# A Two-Helix Minibinder on an O-Methyltransferase: Design Review

## The two chains and the site

The target was an O-methyltransferase from Cellulomonadaceae, possibly one domain of a longer protein. Enzymes of this kind transfer methyl groups to oxygen atoms.

Target sequence: MGPDLRRLLAELHEEGRRHDAAEPEHRRRRRNLEPDAAEWLWWHVQAVAAGRVVEIGTSNGYSTIWLADAVAATNGVLTSVDVDAAAQDVAAAHLLRAELTAELVTADGGAWLSTCSPGSVDVLFLDSDRSRYPAWWPAVQAALRPGGSLVIDNAISHAEEVQPFADLLRAAPGWVTALSPLGKGQLLAVAPS

Starting binder, 63 residues: MSPRILLLFIIIALQAVYAFARVANGEYDPNDEDLNEKQIEDALEELAKDFEQFLEDFRKAAQ

Modelled complex:
């Protein structure tokens, strides 16, 4: 990753921190991925040579830029899905500044996942409404390739909200789970081979 | 055991050492609404139990 892009990411992260410190309404906060967790996710995408990466929950595009740079290095593609079209506009502007490419889709995350070709996704990153994840489980299973990676953000900070989905993952035959303590916690899962 | 799964647990163990160091240095705000030190400590305890189970499974597979 080049120094200009690292500078842009640091700027966006600091701006997000200032925005959230000034925002009394918790629901309106950006709650960007922490830099250490973002850098690990960026490394992981490259380490597995991911050809297809999907993000559910674009928000303002902070993690989207990290993932877009990672897939540029793998000659892969990134799709980032959010229900909020205005969020996608903000993310598009940031991607343009970064000189990076991603497919930005305004849709329900579960509905969009159900349209994926089976086994077509190498890495799936969930950073959306955690209460919806259990209902998405059949679509997640179908979309991930054998041995593909699932990453669920906020697995420590919002452990109670993630728990129903974590229980499904831990009970699923052949799936391997591990809790990463970076950032606000990421629950990692690897689909059966 | 898959080599990818083994590598994943090794990486998580290194991340846990990093997180322990941050706790010891007081780098988590105990009043943070999103993430506090107690939540990290609880997660590290759970990870330690998962890692003990992983090592036992690895030891059995090596026999």
């Amino acid at each position: 990753m080049g120094p200009d892009l690292r500078r842009l990411l640091a700027e966006l992260h600091e701006e997000g921190r200032r925005h959230d410190a000034a925002e009394p309404e918790h629901r309106r906060r950006r709650r960007n991925l922490e830099p250490d967790a973002a850098e690990w996710l960026w490394w992981h995408v490259q380490a597995v040579a991911a050809g297809r990466v999907v993000e559910i929950g674009t928000s303002n595009g902070y993690s989207t830029i990290w993932l877009a740079d990672a897939v540029a290095a793998t000659n892969g593609v990134l799709t980032s899905v959010d229900v909020d079209a205005a969020a996608q506009d903000v993310a598009a502007a940031h991607l343009l500044r970064a000189e990076l490419t991603a497919e930005l889709v305004t849709a329900d995350g579960g509905a969009w996942l159900s349209t994926c070709s089976p086994g077509s996704v190498d890495v799936l990153f969930l950073d959306s409404d955690r209460s919806r994840y259990p209902a998405w489980w059949p679509a997640v299973q179908a979309a991930l390739r054998p041995g593909g990676s699932l990453v669920i953000d906020n697995a420590i900070s919002h452990a109670e909200e993630v728990q129903p989905f974590a229980d499904l993952l831990r009970a699923a035959p052949g799936w391997v789970t591990a809790l990463s303590p970076l950032g606000k916690g990421q629950l990692l899962a690897v689909a059966p081979s | 055991m898959s080599p990818r799964i083994l590598l994943l647990f090794i990486i998580i163990a290194l991340q846990a050492v990093y997180a322990f160091a941050r706790v010891a240095n007081g780098e988590y705000d105990p009043n943070d609404e999103d993430l506090n030190e107690k939540q990290i400590e609880d997660a590290l305890e759970e990870l330690a139990k998962d890692f003990e189970q992983f090592l036992e499974d690895f030891r059995k597979a090596a026999q």

All structures and binding effects described here were computed; none was measured.

The site combined a greasy strand surface (target Val176, Ala178, Leu188 and Val190), a helix carrying Trp40 and Trp43, and loops around Ile156 and Pro181 to Lys184. Charged groups, including target Asp36, Arg145 and Arg170, lay around it.

The binder's first helix ran along the strands, where its Ile5 and Phe9 met target Val176. Further along, its Gln15 hydrogen-bonded to target Ser180. The connecting loop and second helix covered target Ile156 and Pro181. Below, "the reference" is the best design so far, and each variant was built from it.

## Strand surface, connecting loop and Pro181

The first variant was L8M + A43P. It was a much poorer predicted binder, with no reliable placement on the target, so the reference stayed as it was. Binder Leu8 had only light contact with target Leu188 and Val190, while binder Ala43 sat against target Ile156 from within the second helix. Proline tends to disrupt helices, which may have contributed, but the two swaps were not separated.

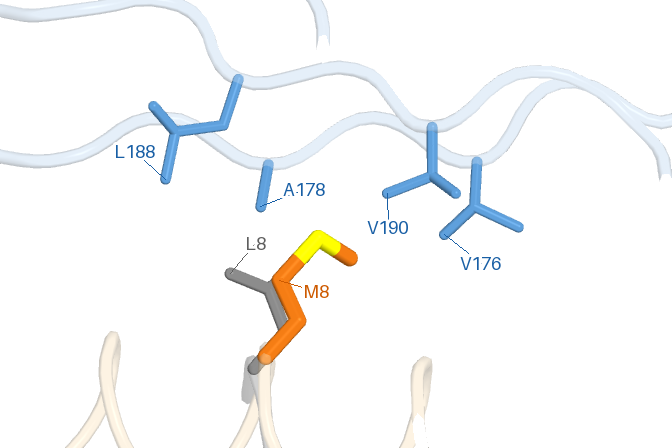
The L8M swap near target Val176, Ala178, Leu188 and Val190, with the old side chain gray, the new one orange and the target's residues blue. Throughout, dashed lines are the polar contacts of just the one model drawn; the text follows the consensus of the predictions, so the two can differ.

Next came A19K + Y28L. Predicted binding was far weaker, and the modelled complex lost its dependable arrangement; neither swap was kept. Binder Ala19 had rested against target Pro181, which binder Tyr28 touched only lightly. A long, charged lysine probably suited that apolar contact poorly, though the pair leaves the cause open.

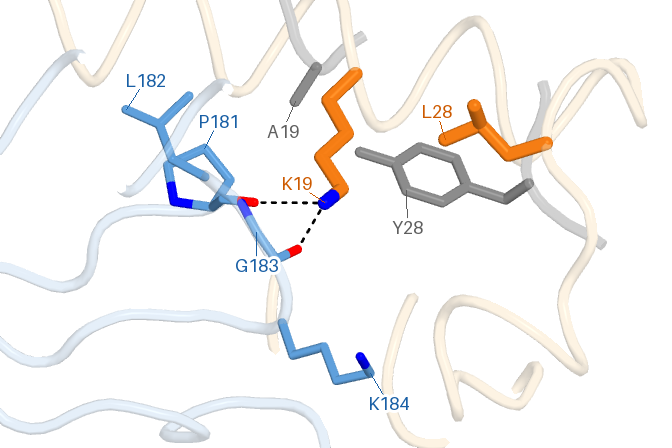
The A19K and Y28L swaps near target Pro181, Leu182, Gly183 and Lys184.

The loop was then changed with E33Q + L35F. Predicted binding was essentially unchanged, and the reference was retained. Binder Glu33 had formed a salt bridge with target Arg29, which Gln33 replaced with a hydrogen bond. Phe35 kept Leu35's contacts with target Ile156, Ser157 and Lys184. Keeping a polar partner for the arginine and an apolar side chain at 35 may explain the small effect.

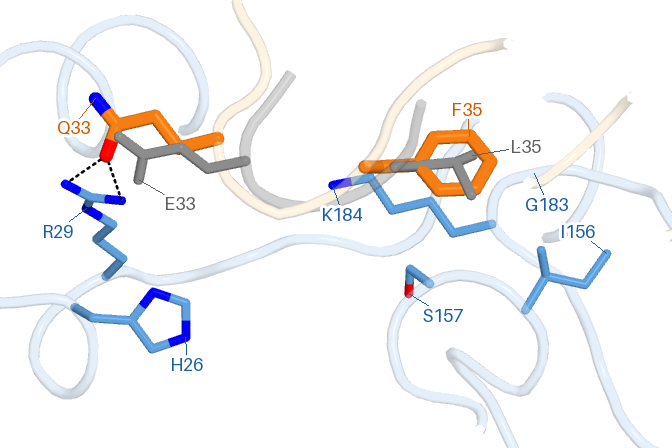
The L35F and E33Q swaps near target His26, Arg29, Ile156, Ser157, Gly183 and Lys184.

Another variant carried Q15R + D34E. This was predicted to destabilize the complex severely, leaving no trustworthy docked position, and the reference was unchanged. Binder Gln15 had hydrogen-bonded to target Ser180 while lying against Pro181 and Leu182; binder Asp34 had hydrogen-bonded to target His26. Arginine's added size and charge may have fitted poorly beside the proline and leucine, but the longer acid at 34 was not tested alone.

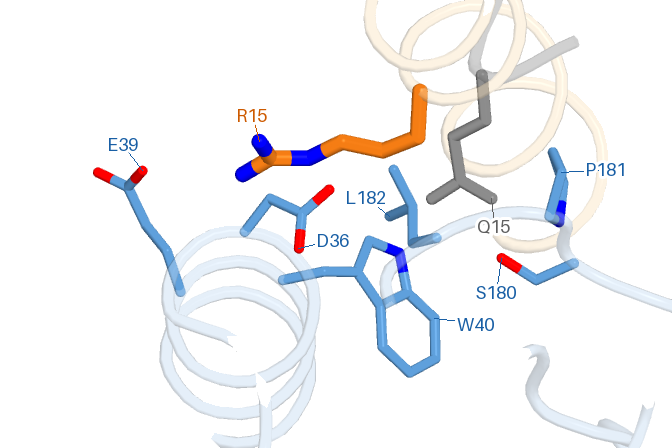
The Q15R swap near target Asp36, Glu39, Trp40, Ser180, Pro181 and Leu182.

Y28H + L44Y changed two residues facing target Pro181. The variant was expected to bind far less well, again without a dependable pose, and was set aside. Binder Leu44 had packed against the proline, with binder Tyr28 at the margin. Tyrosine is bulkier and more polar than leucine, a possible reason for the loss, but position 28 had changed as well.

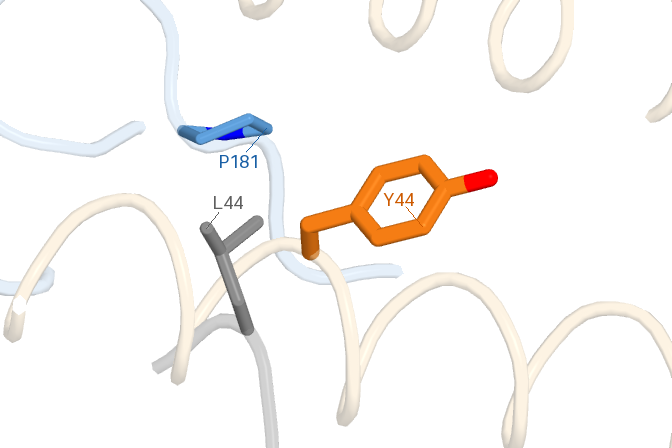
The L44Y swap near target Pro181.

## Around Arg170

The following variant was F20I + E46Q. Predicted binding was improved, and both swaps were carried into a new reference. Neither original side chain had a lasting target contact, and Ile20 gained none. Gln46, however, settled against target Arg170 and Leu179, while binder Asp50 formed a salt bridge with Arg170. These additions may outweigh the lost salt bridge between binder Arg22 and target Asp36, though the two swaps were not tested apart.

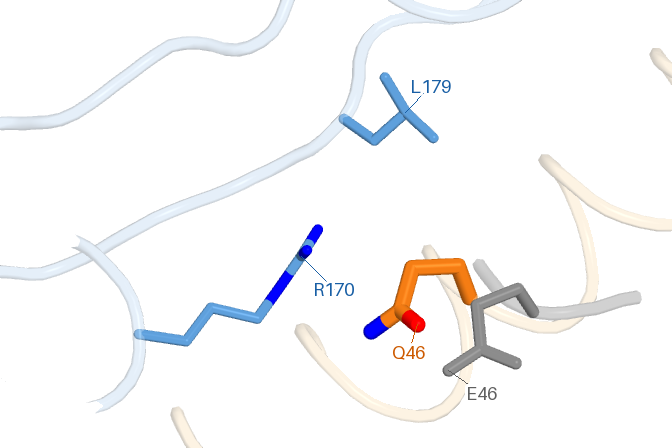
The E46Q swap near target Arg170 and Leu179.

L44M + D50H was tried on that reference. Predicted binding was much weaker and the placement became unreliable, so neither swap was retained. Binder Asp50 had paired with target Arg170, hydrogen-bonded to the backbone of Leu179 and packed against Ala178. Histidine lacks aspartate's negative charge, a plausible cost beside an arginine, although Leu44, lightly placed at target Pro181, had changed too.

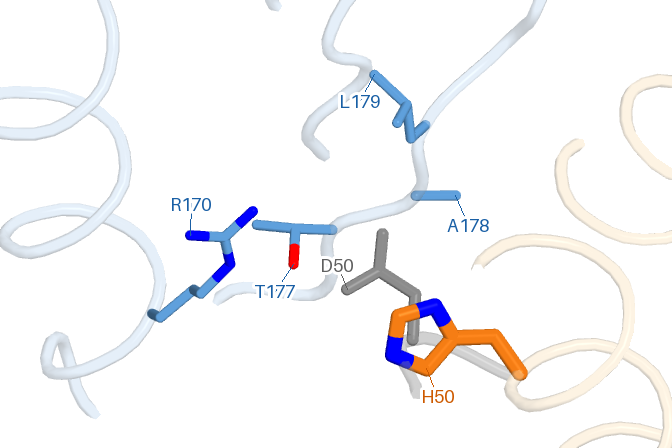
The D50H swap near target Arg170, Thr177, Ala178 and Leu179.

## Ser180, Ile156 and the tryptophan pair

R4Q + Q15L altered both ends of the first helix's contact surface. It was a poorer predicted binder, and the reference stood. Binder Arg4 had lain near the like-charged target Arg145; Gln4 made only slight contact with target Val48. Leu15 kept the packing on target Pro181 and Leu182 but gave up the hydrogen bond to Ser180. That uncompensated loss may have mattered, though the swap at 4 may also have contributed.

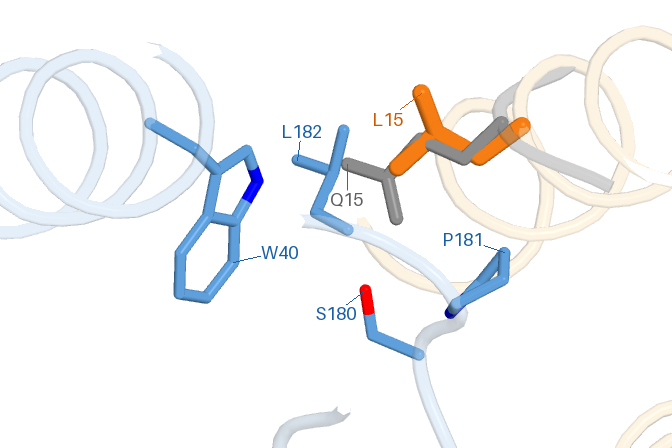
The Q15L swap near target Trp40, Ser180, Pro181 and Leu182.

In the second helix, the swaps were Q39S + A43S. Predicted binding was about the same, and the reference was not replaced. Ser39 lost the hydrogen bonds that binder Gln39 had made to the backbone of target Ile156 and Ser157. Ser43 kept Ala43's contacts with target Ile156 and Leu179, perhaps because the two side chains are similarly small.

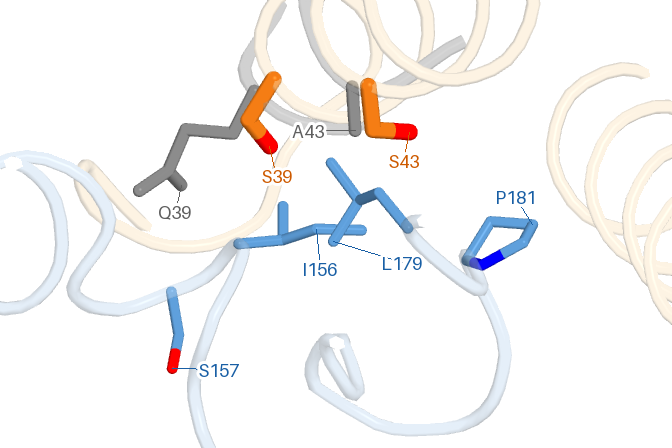
The A43S and Q39S swaps near target Ile156, Ser157, Leu179 and Pro181.

I11W + A43G brought a large ring to one helix and removed a side chain from the other. Predicted binding was again unchanged, and neither swap was adopted. Trp11 kept binder Ile11's contact with target Trp40 but lost the one with Trp43. Gly43 touched target Ile156 and Leu179 only weakly. Trp11's added aromatic surface brought no evident extra contact, in keeping with the flat result.

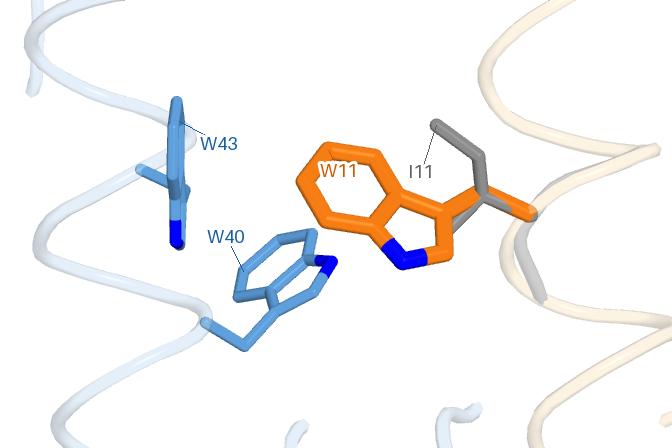
The I11W swap near target Trp40 and Trp43.

## The Lys184 edge and the strands

The next pair was L35V + Q39K. Predicted binding was stronger, and both swaps entered the new reference. Val35 kept binder Leu35's contact with target Lys184 but lost the one with Ile156. Lys39 kept a hydrogen bond to the backbone of target Ser157. Nearby, binder Asp34 gained packing on target Ser157 and Lys184, while binder Ile40 left Ile156. With contacts both won and lost, the list does not clearly explain the gain or say which swap mattered.

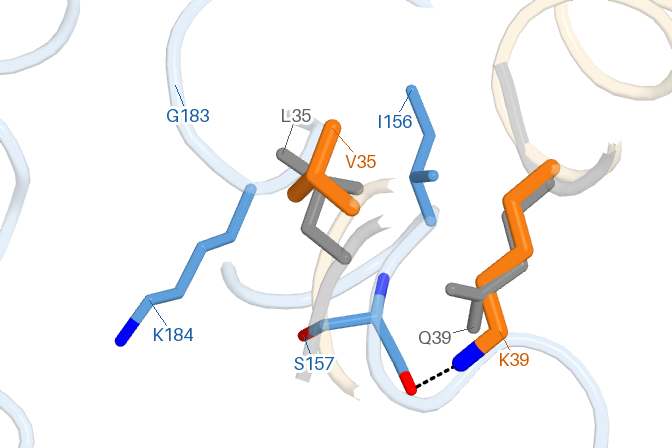
The L35V and Q39K swaps near target Ile156, Ser157, Gly183 and Lys184.

F9Y + D50E made two conservative changes. Predicted binding was reduced, and the reference was kept. Tyr9 retained binder Phe9's packing on target Val176 and Ala178 and added a hydrogen bond to the backbone of Thr177. Glu50 preserved the salt bridge with target Arg170 and gained a hydrogen bond to Thr177. Elsewhere, the salt bridge between binder Asp34 and target Lys184 disappeared. The contacts at the swapped positions do not account for the weaker prediction.

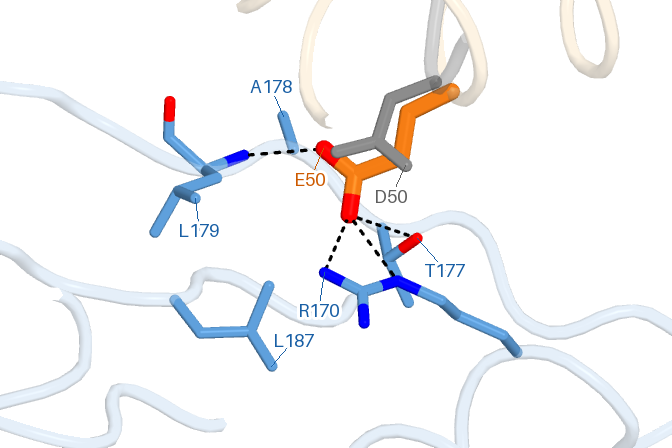
The D50E swap near target Arg170, Thr177, Ala178, Leu179 and Leu187.

A43F + L47I then changed two apolar positions on the second helix. The result was predicted to destabilize the complex strongly, with no reliable pose, and the reference remained. Binder Ala43 had fitted against target Ile156 and Leu179, and binder Leu47 against Ala178. Phenylalanine's much greater size may have been too much for position 43, but Ile47 could also have contributed.

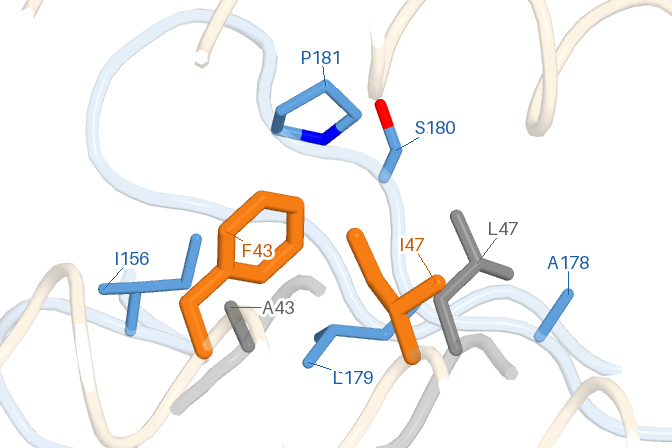
The A43F and L47I swaps near target Ile156, Ala178, Leu179, Ser180 and Pro181.

F9W + I12V altered the first helix above the strands. It was a better predicted binder, and both swaps were carried forward. Trp9 kept the contacts with target Val176 and Ala178; Val12 packed against Ala178, which binder Ile12 had only grazed. Binder Arg4 also gained hydrogen bonds to target Ser149 and to the backbone of Asp122 and Gly147. Those polar contacts may have helped, but the pair does not show which swap was responsible.

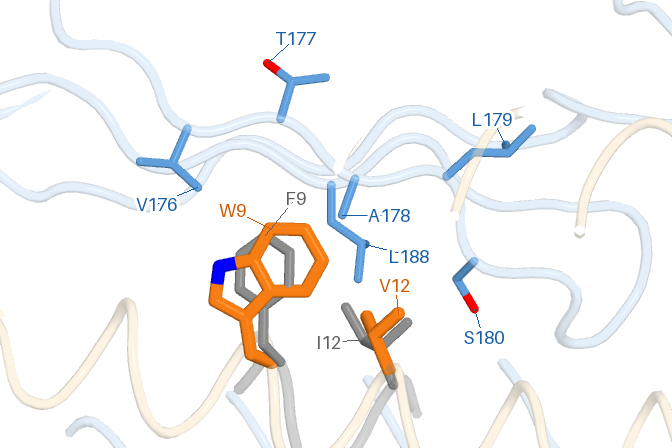
The F9W and I12V swaps near target Val176, Thr177, Ala178, Leu179, Ser180 and Leu188.

## Along the first helix

I5V + Q15F followed. Predicted binding was unchanged, so the reference was not updated. Val5 maintained binder Ile5's packing on target Val176 and Val190. Phe15 gave up the hydrogen bond to target Ser180 but gained contact with Trp40 and Pro181 while keeping Leu182. The added aromatic packing may have offset the lost polar contact.

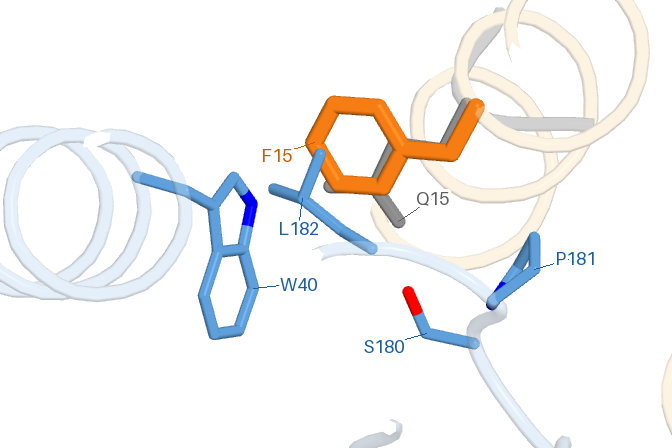
The Q15F swap near target Trp40, Ser180, Pro181 and Leu182.

L7F + Q15W enlarged two side chains on the same helix. Predicted binding fell sharply and no dependable placement remained; the reference was kept. Binder Leu7 had packed against target Trp43, and binder Gln15 had joined Ser180 and Leu182. The added bulk may have been hard to accommodate, at either position or both.

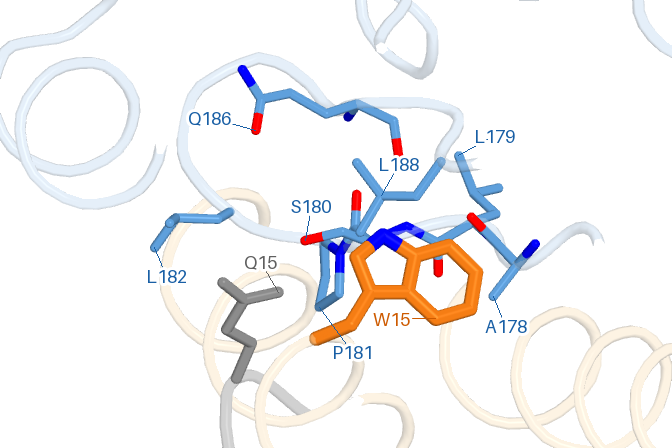
The Q15W swap, laid onto the earlier design's pose, near target Ala178, Leu179, Ser180, Pro181, Leu182, Gln186 and Leu188.

Q15W + K39Y paired the same tryptophan with a change on the second helix. This variant too was expected to bind far less well, without a credible pose, and was dropped. Binder Lys39 had been resting against target Ile156. Tryptophan's size at 15 is a plausible common problem in the two variants that carried it, yet neither tested it alone.

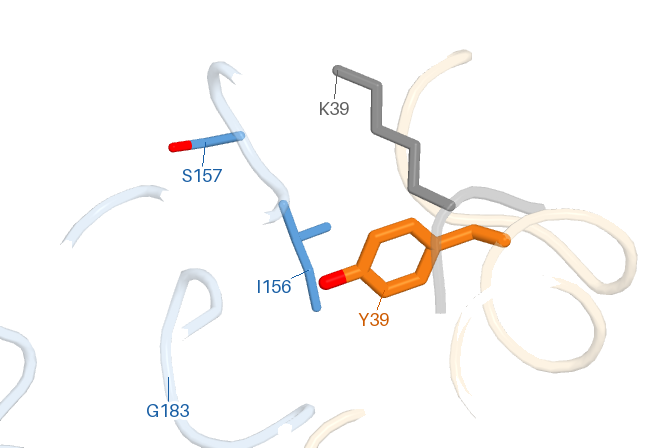
The K39Y swap, laid onto the earlier design's pose, near target Ile156, Ser157 and Gly183.

I11V + Y18L trimmed two side chains. Predicted binding stayed about the same, and the reference was retained. Val11 kept contact with target Trp40 but not Trp43, while Leu18 lost binder Tyr18's contact with target Leu182. The small effect suggests that these edge contacts added little to the prediction.

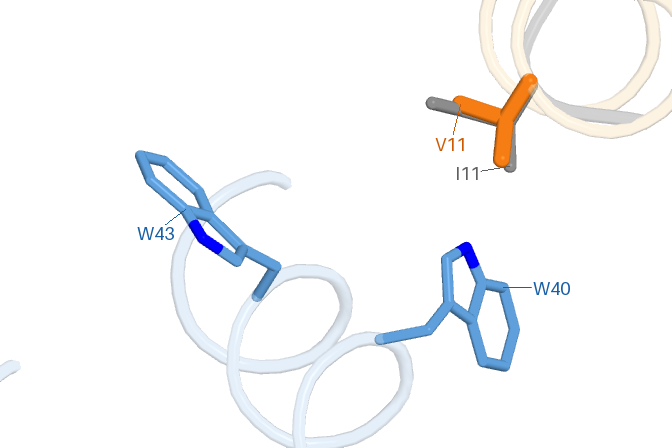
The I11V swap near target Trp40 and Trp43.

## The resulting complex

The best design overall was the reference carrying F9W, I12V, F20I, L35V, Q39K and E46Q. Its predicted binding was far stronger than the starting design's, with a confident modelled interface.

Final binder sequence: MSPRILLLWIIVALQAVYAIARVANGEYDPNDEDVNEKKIEDALEQLAKDFEQFLEDFRKAAQ

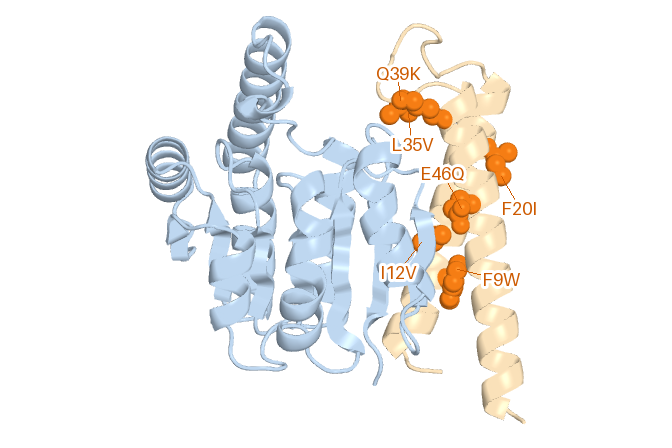
The whole final complex, with the target pale blue, the binder pale orange and the side chains that differ from the start shown as orange spheres.

## What this target wants from a binder

The predictions favor an apolar first helix over the target's strands. Positions 5, 9 and 12 carry that contact, with valine or isoleucine at 5 and tryptophan at 9 beside valine at 12. Arginine at 4 can reach target Ser149 and the nearby backbone despite Arg145. Position 11 tolerated isoleucine, valine and tryptophan.

Position 15 favors glutamine, which reaches target Ser180. Phenylalanine was tolerated alongside I5V, leucine did worse alongside R4Q, and variants with arginine or tryptophan lost their pose. Near target Pro181, small alanine at 19 and leucine at 44 remain the safest choices; the alternatives failed, but always with a second swap present.

On the second helix, position 43 should stay small: alanine, serine and glycine held up, while variants with proline or phenylalanine did not. Aspartate at 50 suits target Arg170, and glutamine at 46 adds contact there. Histidine at 50 is best avoided, and glutamate offered no demonstrated advantage. At the Lys184 edge, an apolar side chain at 35 and lysine at 39 are favored, with aspartate at 34 near the target lysine. Because every variant combined two swaps, these preferences are guides rather than isolated effects.